The target, a UspA domain-containing protein: MYKNILIPVALDKEHDTQASFKAARQLADADAVFTVVHVQEPIPAYVGSQIPSEVLAHTRHEILENLHKTASEISDAKVQLISGHAGRAIVDFANQSDADCIVLASHKPGFEDIFLGSTANRVVHHAKCSVHVIR

The starting design, a minibinder of 86 residues: SAEDDYYLFKFLEALVHVFESVVGSEDDVEKMFRLLDEMDKAIKKVKEKKNRAKIKYLLELLIDVLRDIGNPYLEDVEELYKKHFQ

Predicted structure:
């Protein structure tokens, strides 16, 4: 059983998030810590300069609100919004926070073949801790 | 006008999410088409020439990005652009 579980979420995939939370709860020790994390991928700088700062601030605020709402579904979870390439950022954060397990969902509705998303593939390939991939 | 500012803001919100989705590592077809539909609806409501010119420029910028990276949504965004600005 694990004591420090990292749960990356895509904020508009409720089914995948619930599957990840269910798995994380079953993998956890009684005193485990959960961290729900979302990776915000950066917009190219030359694009970002063309968008009013109040729009960028608004979209970031919406992301944070949604992340807190999502994380409230697994009790006492820590919340983290990080920036970067999703797979790399997740692995780096897991290492820095001493996570002993990463729980990822990689199911896409409408696909009949088993399909591992690029984020899950990178995490599995590079993580130093256990990775649990929900299909 | 206030209505114009509102729909320009809605377009810009959707645009930010489109750029994030395009540069992101996950492909979510349903989300992308919802965002493109939100952009289409907002563009229909923006009437002022200055705001329409800004939208046109930003779509051209998005098209350039999609073309540079070989993104599968290039033709969908080009179709949206032609619908409103051709």
């Amino acid at each position: 059983m694990y004591k420090n579980i990292l749960i990356p979420v895509a904020l508009d995939k409720e089914h995948d998030t619930q599957a990840s939370f269910k798995a994380a709860r079953q993998l956890a020790d009684a005193d485990a810590v959960f961290t729900v994390v979302h990776v915000q991928e950066p917009i190219p700088a030359y694009v970002g300069s063309q968008i009013p700062s109040e729009v960028l601030a608004h979209t970031r605020h919406e992301i944070l609100e949604n992340l807190h709402k999502t994380a409230s579904e697994i009790s006492d979870a820590k919340v983290q919004l990080i920036s970067g390439h999703a797979g790399r950022a997740i692995v780096d954060f897991a290492n820095q926070s001493d996570a002993d397990c990463i729980v990822l969902a990689s199911h896409k509705p409408g696909f009949e073949d088993i399909f591992l998303g690029s984020t899950a593939n990178r995490v599995v390939h590079h993580a130093k801790c256990s990775v649990h991939v929900i299909r | 006008s206030a209505e114009d500012d509102y729909y320009l803001f809605k377009f810009l919100e959707a645009l930010v999410h489109v750029f994030e989705s395009v540069v992101g590592s996950e492909d979510d077809v349903e989300k992308m088409f919802r965002l493109l539909d939100e952009m289409d609806k907002a563009i229909k409501k923006v009437k002022e020439k200055k705001n329409r010119a800004k939208i046109k420029y930003l779509l051209e910028l998005l098209i350039d990005v999609l073309r540079d990276i070989g993104n599968p949504y290039l033709e969908d965004v080009e179709e949206l652009y032609k619908k409103h600005f051709q």

The site centered on the target's residues 38 to 63, which run from a strand through a loop into a helical region. It offered nonpolar surface at I43, Y46, V47, P52 and V55, hydrogen-bonding groups from H38 to E41, and acidic side chains at E62 and, on a separate loop, D12. The binder laid its first helix along this surface. The following loop and second helix faced the target's D12, and the third helix met the target's Y46, V47 and Q50. All structures and changes in binding described here came from computation, not from experiment.

## Variant 1: position 9

Changing F to M at position 9, in the binder's first helix, was predicted to be neutral. The phenylalanine had rested against the target's V55 and H58, while methionine reached only V55. The ring's contact with H58 therefore seemed dispensable, and the starting design remained the current lead.

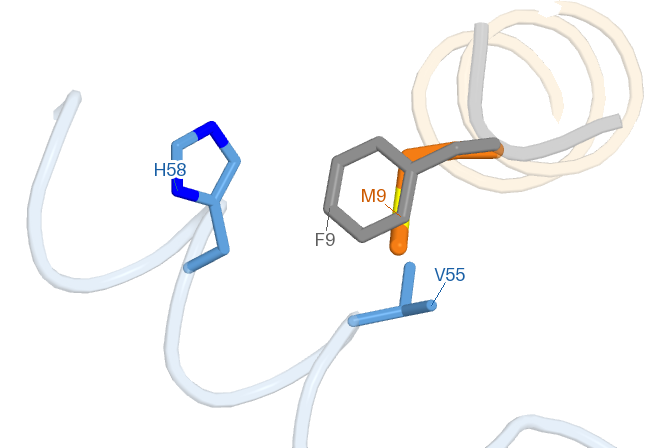
F to M at binder position 9, with the old side chain in gray, the new one in orange and the target's V55 and H58 in blue. Only one of the repeated predictions is pictured each time, with dashes for its possible hydrogen bonds; the text follows the consensus of the predictions, so the two can differ.

## Variant 2: position 31

With K to Y at position 31, in the second helix, the design ranked lower. Lysine had formed a salt bridge with the target's D12, which an uncharged tyrosine cannot do. That loss may explain the result, though the variant could not be placed reliably.

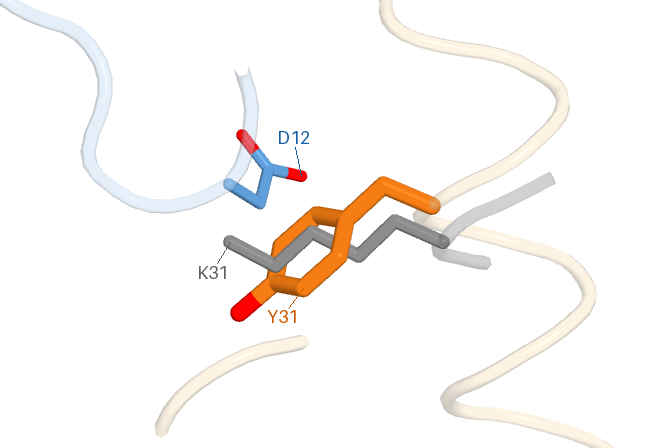
K to Y at binder position 31, with the target's D12.

## Variant 3: position 20

The variant carrying E to Q at position 20, in the first helix, was predicted to bind far more tightly. Like glutamate, glutamine hydrogen-bonded to the target's Q40 and touched I43, but it also packed against Q40 and made a backbone-to-backbone hydrogen bond with E41. Elsewhere, binder F19 reached target P44 and binder D27 bonded to target S118, while binder S25 lost its bond to target T119.

Glutamine keeps glutamate's shape, drops the charge and adds a hydrogen-bond donor, which plausibly suited a spot beside the target's acidic E41. This variant became the current lead.

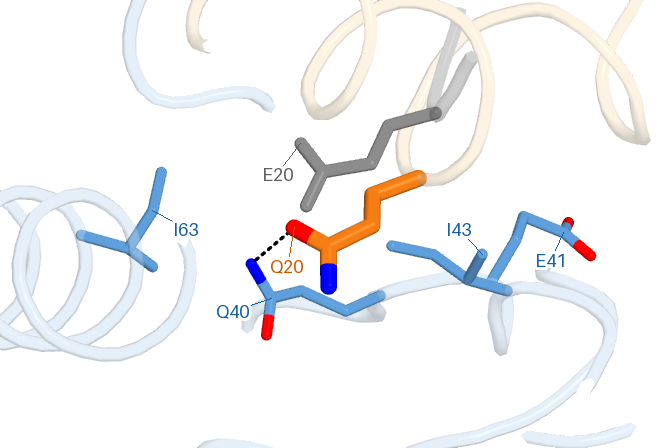
E to Q at binder position 20, with the target's Q40, E41, I43 and I63.

## Variant 4: positions 13 and 24

Two mutations in the first helix, E to V at position 13 and G to N at position 24, were together predicted to be beneficial. Valine gave up a hydrogen bond to the target's H58 but still leaned on it, and removed a negative charge near the target's E62. The binder's H17 now bonded to E62 and touched T59.

At position 24, where glycine had made little contact, asparagine hydrogen-bonded to the target's backbone at V39 and E41, although binder Q20 lost its own backbone bond to E41. Relief of repulsion and the new bonds could each have helped. Both mutations were carried forward.

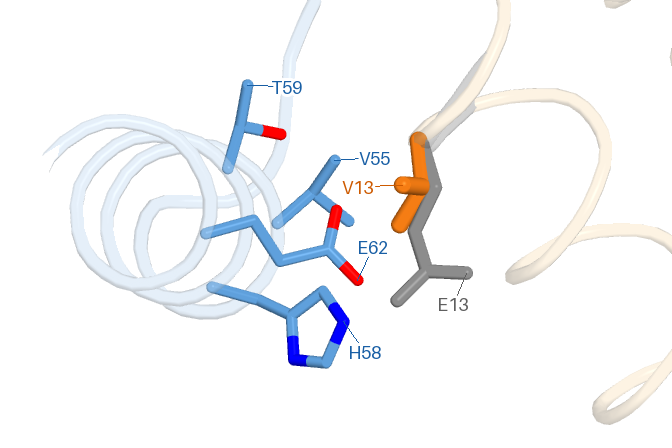
E to V at binder position 13, with the old binder laid onto the new pose beside the target's V55, H58, T59 and E62.

## Variant 5: position 61

L to I at position 61, in the third helix, gave what was expected to be a weaker binder than the current lead. Leucine had covered the target's Y46 and V47, whereas isoleucine kept only Y46. The two are equal in size, so the fit apparently depended on where the side chain branches.

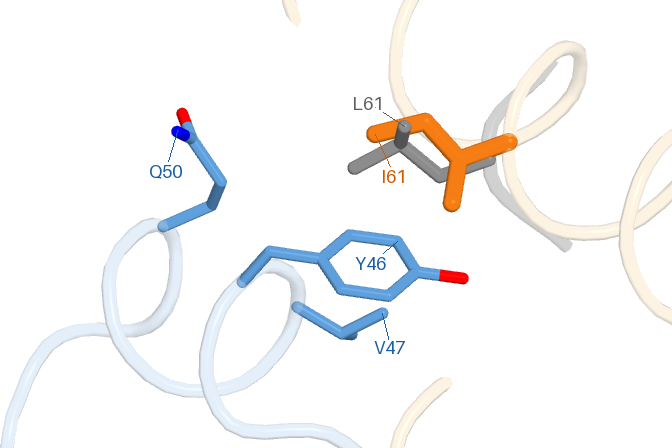
L to I at binder position 61, with the target's Y46, V47 and Q50.

## Variant 6: position 57

The ranking hardly moved with Y to K at position 57, also in the third helix. Tyrosine had lain against the target's Q50, and lysine hydrogen-bonded to it instead. One contact seemed about as useful as the other, and the current lead kept its tyrosine.

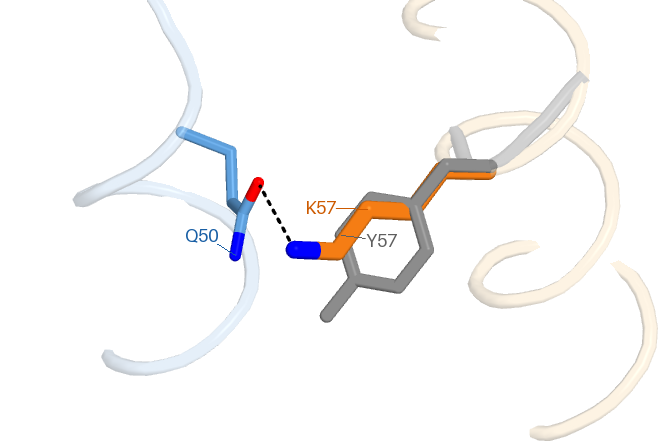
Y to K at binder position 57, with the target's Q50.

## Variant 7: positions 12 and 24

Combining L to S at position 12 with N to Q at position 24 was predicted to be deleterious. Leucine, in the first helix, had spanned the target's P52 and V55, and the small, polar serine touched only V55. Glutamine bonded to the target's Q40 and the backbone of E41, but missed the backbone of V39. Either the reduced nonpolar cover or the longer amide could have been responsible.

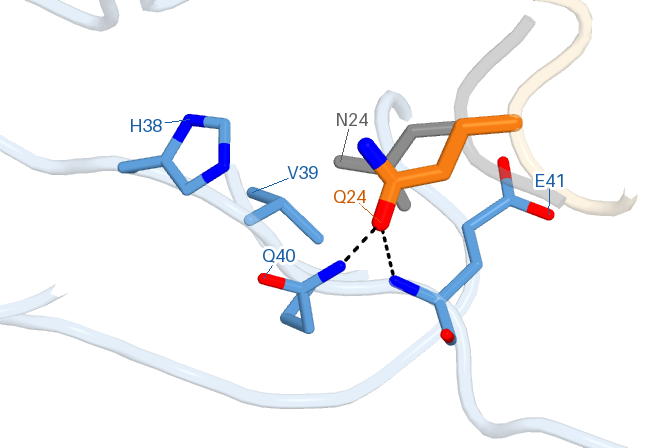
N to Q at binder position 24, with the target's H38, V39, Q40 and E41.

## Variant 8: position 57

Y to R at position 57 left predicted binding about the same, and was not kept. Arginine only grazed the target's Q50, and the binder's L58 lost contact with that residue too. Close packing from position 57 thus appeared to matter little.

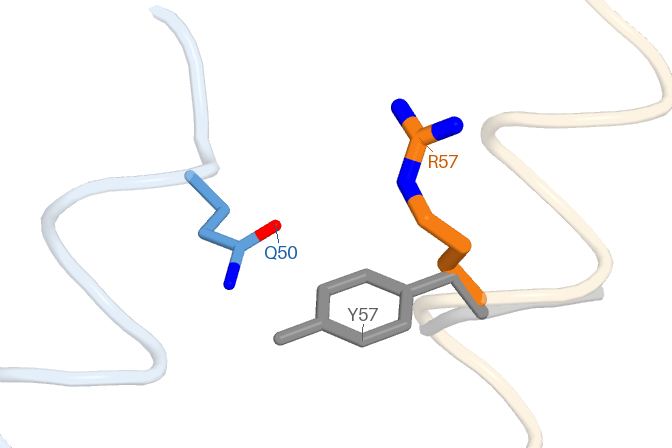
Y to R at binder position 57, with the target's Q50.

## Variant 9: positions 24 and 65

A design with N to L at position 24 and V to N at position 65 was predicted to bind more weakly. Leucine settled against the target's V39 and A86, but its side chain could not replace asparagine's hydrogen bonds. Position 65, in the third helix, stayed at the fringe of the target's P44 and Y46. The contacts pointed toward position 24, though this pair could not establish that.

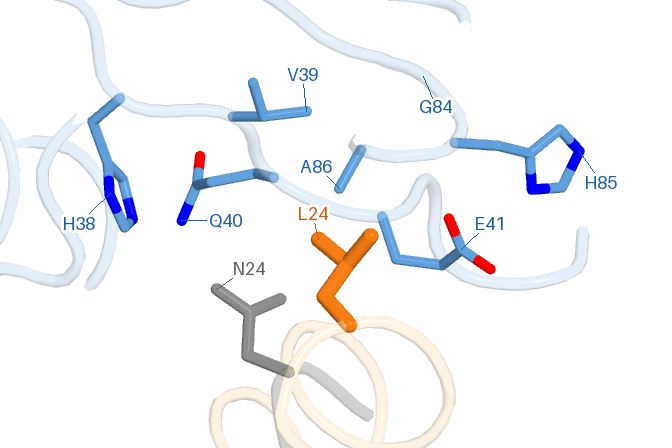
N to L at binder position 24, with the target's H38 to E41 and G84 to A86.

## Variant 10: position 15

After L to D at position 15, in the first helix, the design ranked far lower. Leucine had scarcely reached the target's I51, and the variant had no dependable bound structure, so direct contacts did not explain the drop. One possibility is that leucine supported the binder's own fold, which a charged residue with poor helix propensity would disturb.

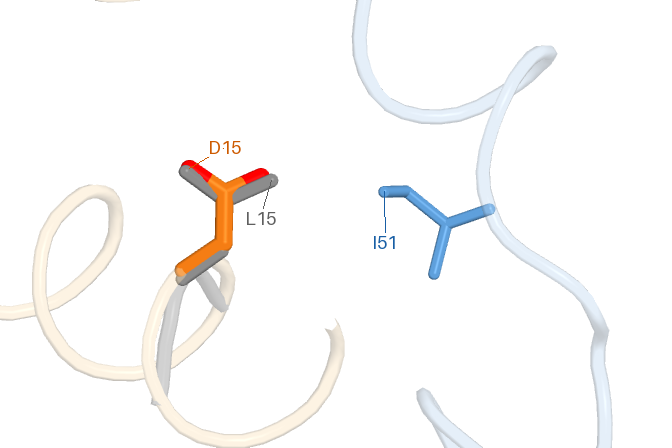
L to D at binder position 15, with the variant laid onto the earlier design's pose beside the target's I51.

## Variant 11: positions 23 and 57

V to H at position 23 with Y to L at position 57 was expected to make a weaker binder. Valine, late in the first helix, had sat against the target's E41 and I43. Histidine bonded to E41 and touched H85 but left I43, and the binder's neighboring N24 lost its bonds to the target backbone. Leucine at 57 made only glancing contact with target Q50. Since that position had tolerated other changes, disruption by the bulkier histidine was the likelier, though unproven, cause.

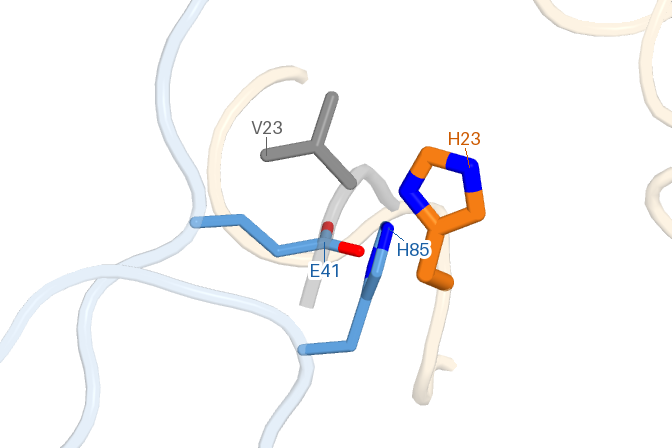
V to H at binder position 23, with the old binder laid onto the new pose beside the target's E41 and H85.

## Variant 12: position 24

On its own, N to S at position 24 was predicted to be deleterious. Serine merely brushed the target's E41, and the bonds to the backbone of V39 and E41 disappeared. Polarity alone seemed insufficient, probably because serine was too short to span the gap.

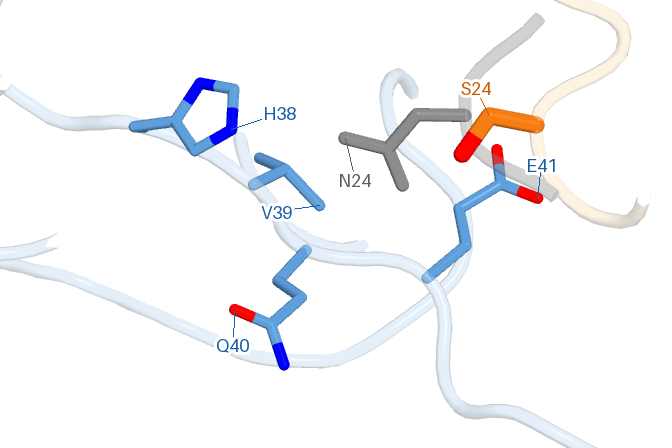
N to S at binder position 24, with the target's H38 to E41.

## Variant 13: positions 12 and 16

With L to M at position 12 and V to T at position 16, the design was expected to be a stronger binder. Methionine preserved leucine's contacts with the target's P52 and V55. Threonine, a helical turn along, kept the target's T59 but gave up I51 and L56. Meanwhile binder F9 gained target E54, and binder L61 took over from L58 against target Q50.

These shifts did not clearly explain the gain, and neither mutation could be credited alone. Both passed into the current lead.

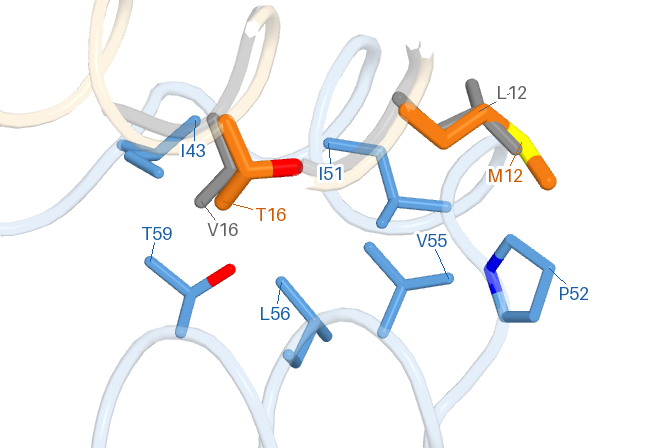
L to M at binder position 12 and V to T at position 16, with the target's I51, P52, V55, L56 and T59.

## Variant 14: positions 9 and 65

Pairing F to I at position 9 with V to L at position 65 produced a design that ranked lower. Phenylalanine had lain across the target's E54, V55 and H58, but isoleucine held no consistent contact. Position 65 remained peripheral. Methionine at position 9 had earlier kept V55 at no apparent cost, so losing that contact may have mattered here, although the second mutation could have contributed.

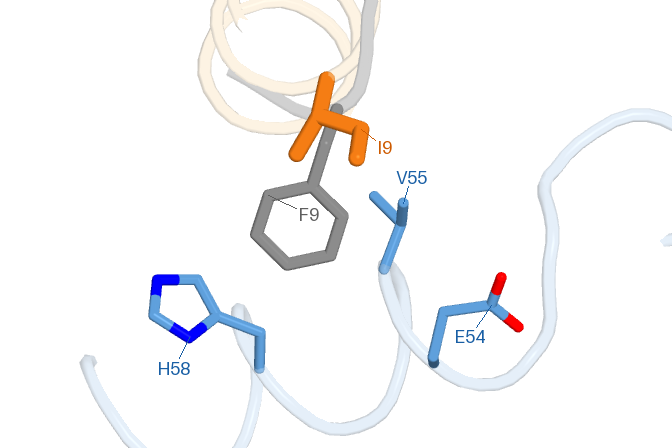
F to I at binder position 9, with the target's E54, V55 and H58.

## Variant 15: position 24

Repeated on the current lead, N to S at position 24 gave a variant predicted to bind far more weakly. Asparagine by now bonded to the target's H38 as well as the backbone of V39 and E41. Serine lost all of these, and binder Q20 also let go of the E41 backbone. The richer network may explain why the same mutation cost more than before.

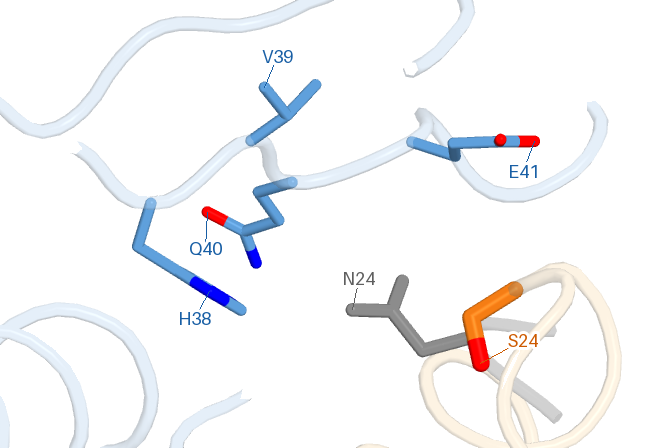
N to S at binder position 24, with the target's H38, V39, Q40 and E41.

## Variant 16: positions 16 and 17

T to Q at position 16 together with H to D at position 17 was predicted to be strongly deleterious. Both original residues had touched the target's T59, and histidine had also met I63 and hydrogen-bonded to E62. The variant's placement was too uncertain to assign contacts. Aspartate may have repelled E62, or the longer glutamine may have crowded the interface.

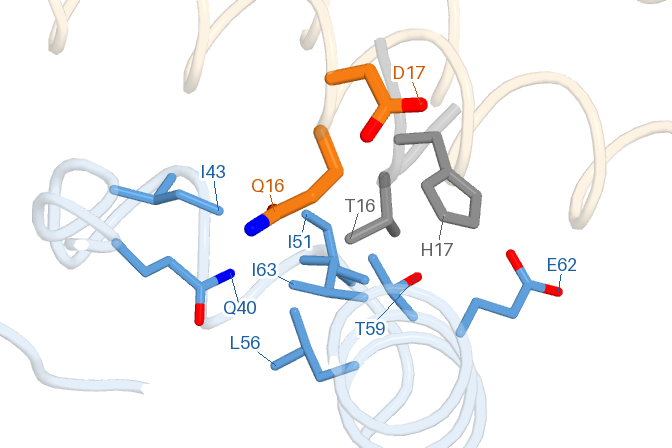
T to Q at binder position 16 and H to D at position 17, with target residues including T59, E62 and I63.

## Variant 17: position 28

D to R at position 28, in the loop after the first helix, was expected to yield a much weaker binder. A positive charge near the target's D12 might look attractive, but neither side chain made much contact with it. Farther away, binder V23 lost the target's E41 and I43, and binder Q20 lost its bond to the E41 backbone, while other contacts formed, including binder F19 with target P44. This suggested an indirect effect through the loop's shape, but the cause remained unclear.

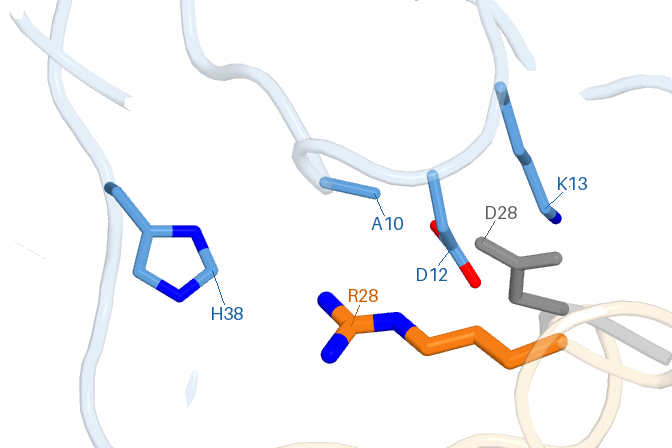
D to R at binder position 28, with the old binder laid onto the new pose beside the target's A10, D12, K13 and H38.

## Variant 18: positions 54 and 65

The design ranked lower with K to N at position 54 and V to M at position 65, both in the third helix. Lysine had hydrogen-bonded to the target's backbone at Q50, whereas the shorter asparagine found no lasting partner. Methionine gained contact with the target's P44, but binder Q20 lost its bonds to target Q40 and E41. The added packing apparently did not make up for the losses.

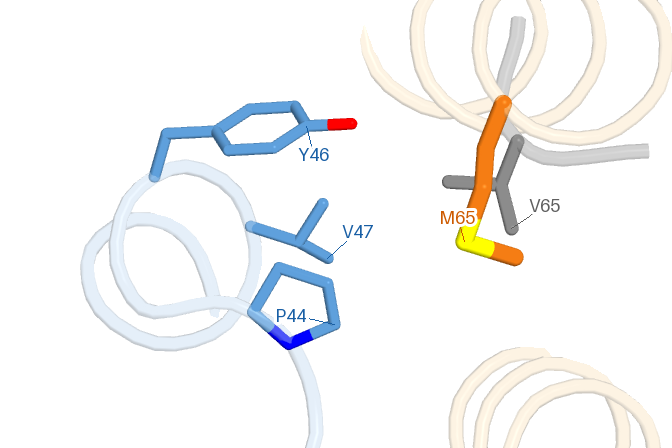
V to M at binder position 65, with the target's P44, Y46 and V47.

## Variant 19: position 24

Made alone, N to L at position 24 was predicted to be highly deleterious. Leucine lay against the target's E41 and H85 and bonded to E41 through its own backbone, but asparagine's side-chain network was gone, as was binder Q20's bond to the E41 backbone. Similar bulk without the amide seemed a poor substitute.

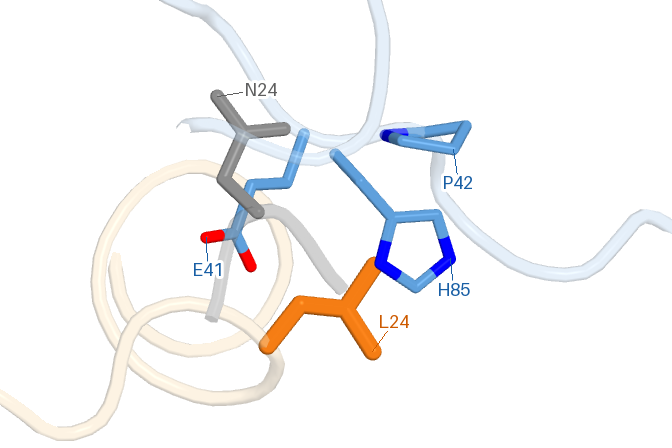
N to L at binder position 24, with the old binder laid onto the new pose beside the target's E41, P42 and H85.

## The resulting design

The best design overall was variant 13, which ranked far higher than the start. It carried L to M at position 12, E to V at position 13, V to T at position 16, E to Q at position 20 and G to N at position 24, and its interface was modelled with confidence.

Its sequence: SAEDDYYLFKFMVALTHVFQSVVNSEDDVEKMFRLLDEMDKAIKKVKEKKNRAKIKYLLELLIDVLRDIGNPYLEDVEELYKKHFQ

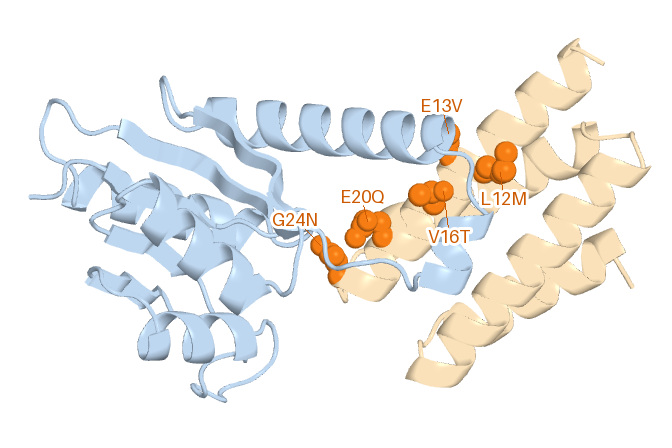
The whole final complex, with the target in pale blue, the binder in pale orange and side chains that differ from the start as orange spheres.

## What the predictions favored

The predictions favored a binder whose first helix presented neutral amides to the target's H38 to E41 segment. Glutamine at binder position 20 was the only gain traced to a single mutation. Asparagine at 24 appeared to have both the length and the chemistry to bond with the target backbone, and every variant that replaced it ranked lower.

Along the same helix, the favored design put F9 and M12 against the target's V55, the uncharged V13 against H58, T16 and H17 against T59, and F19 and V23 against I43, with H17 also bonding to the target's E62. Much of that evidence came from paired mutations, and F19 was never varied. In the third helix, leucine was preferred to isoleucine at 61 for covering the target's Y46 and V47, while position 57 accepted tyrosine, lysine or arginine.

The predictions argued against an acidic side chain at binder position 20 and, less certainly, at 13 and 17, all near target glutamates. They also favored retaining K31, L15 and D28, the last two of which appeared important despite hardly meeting the target.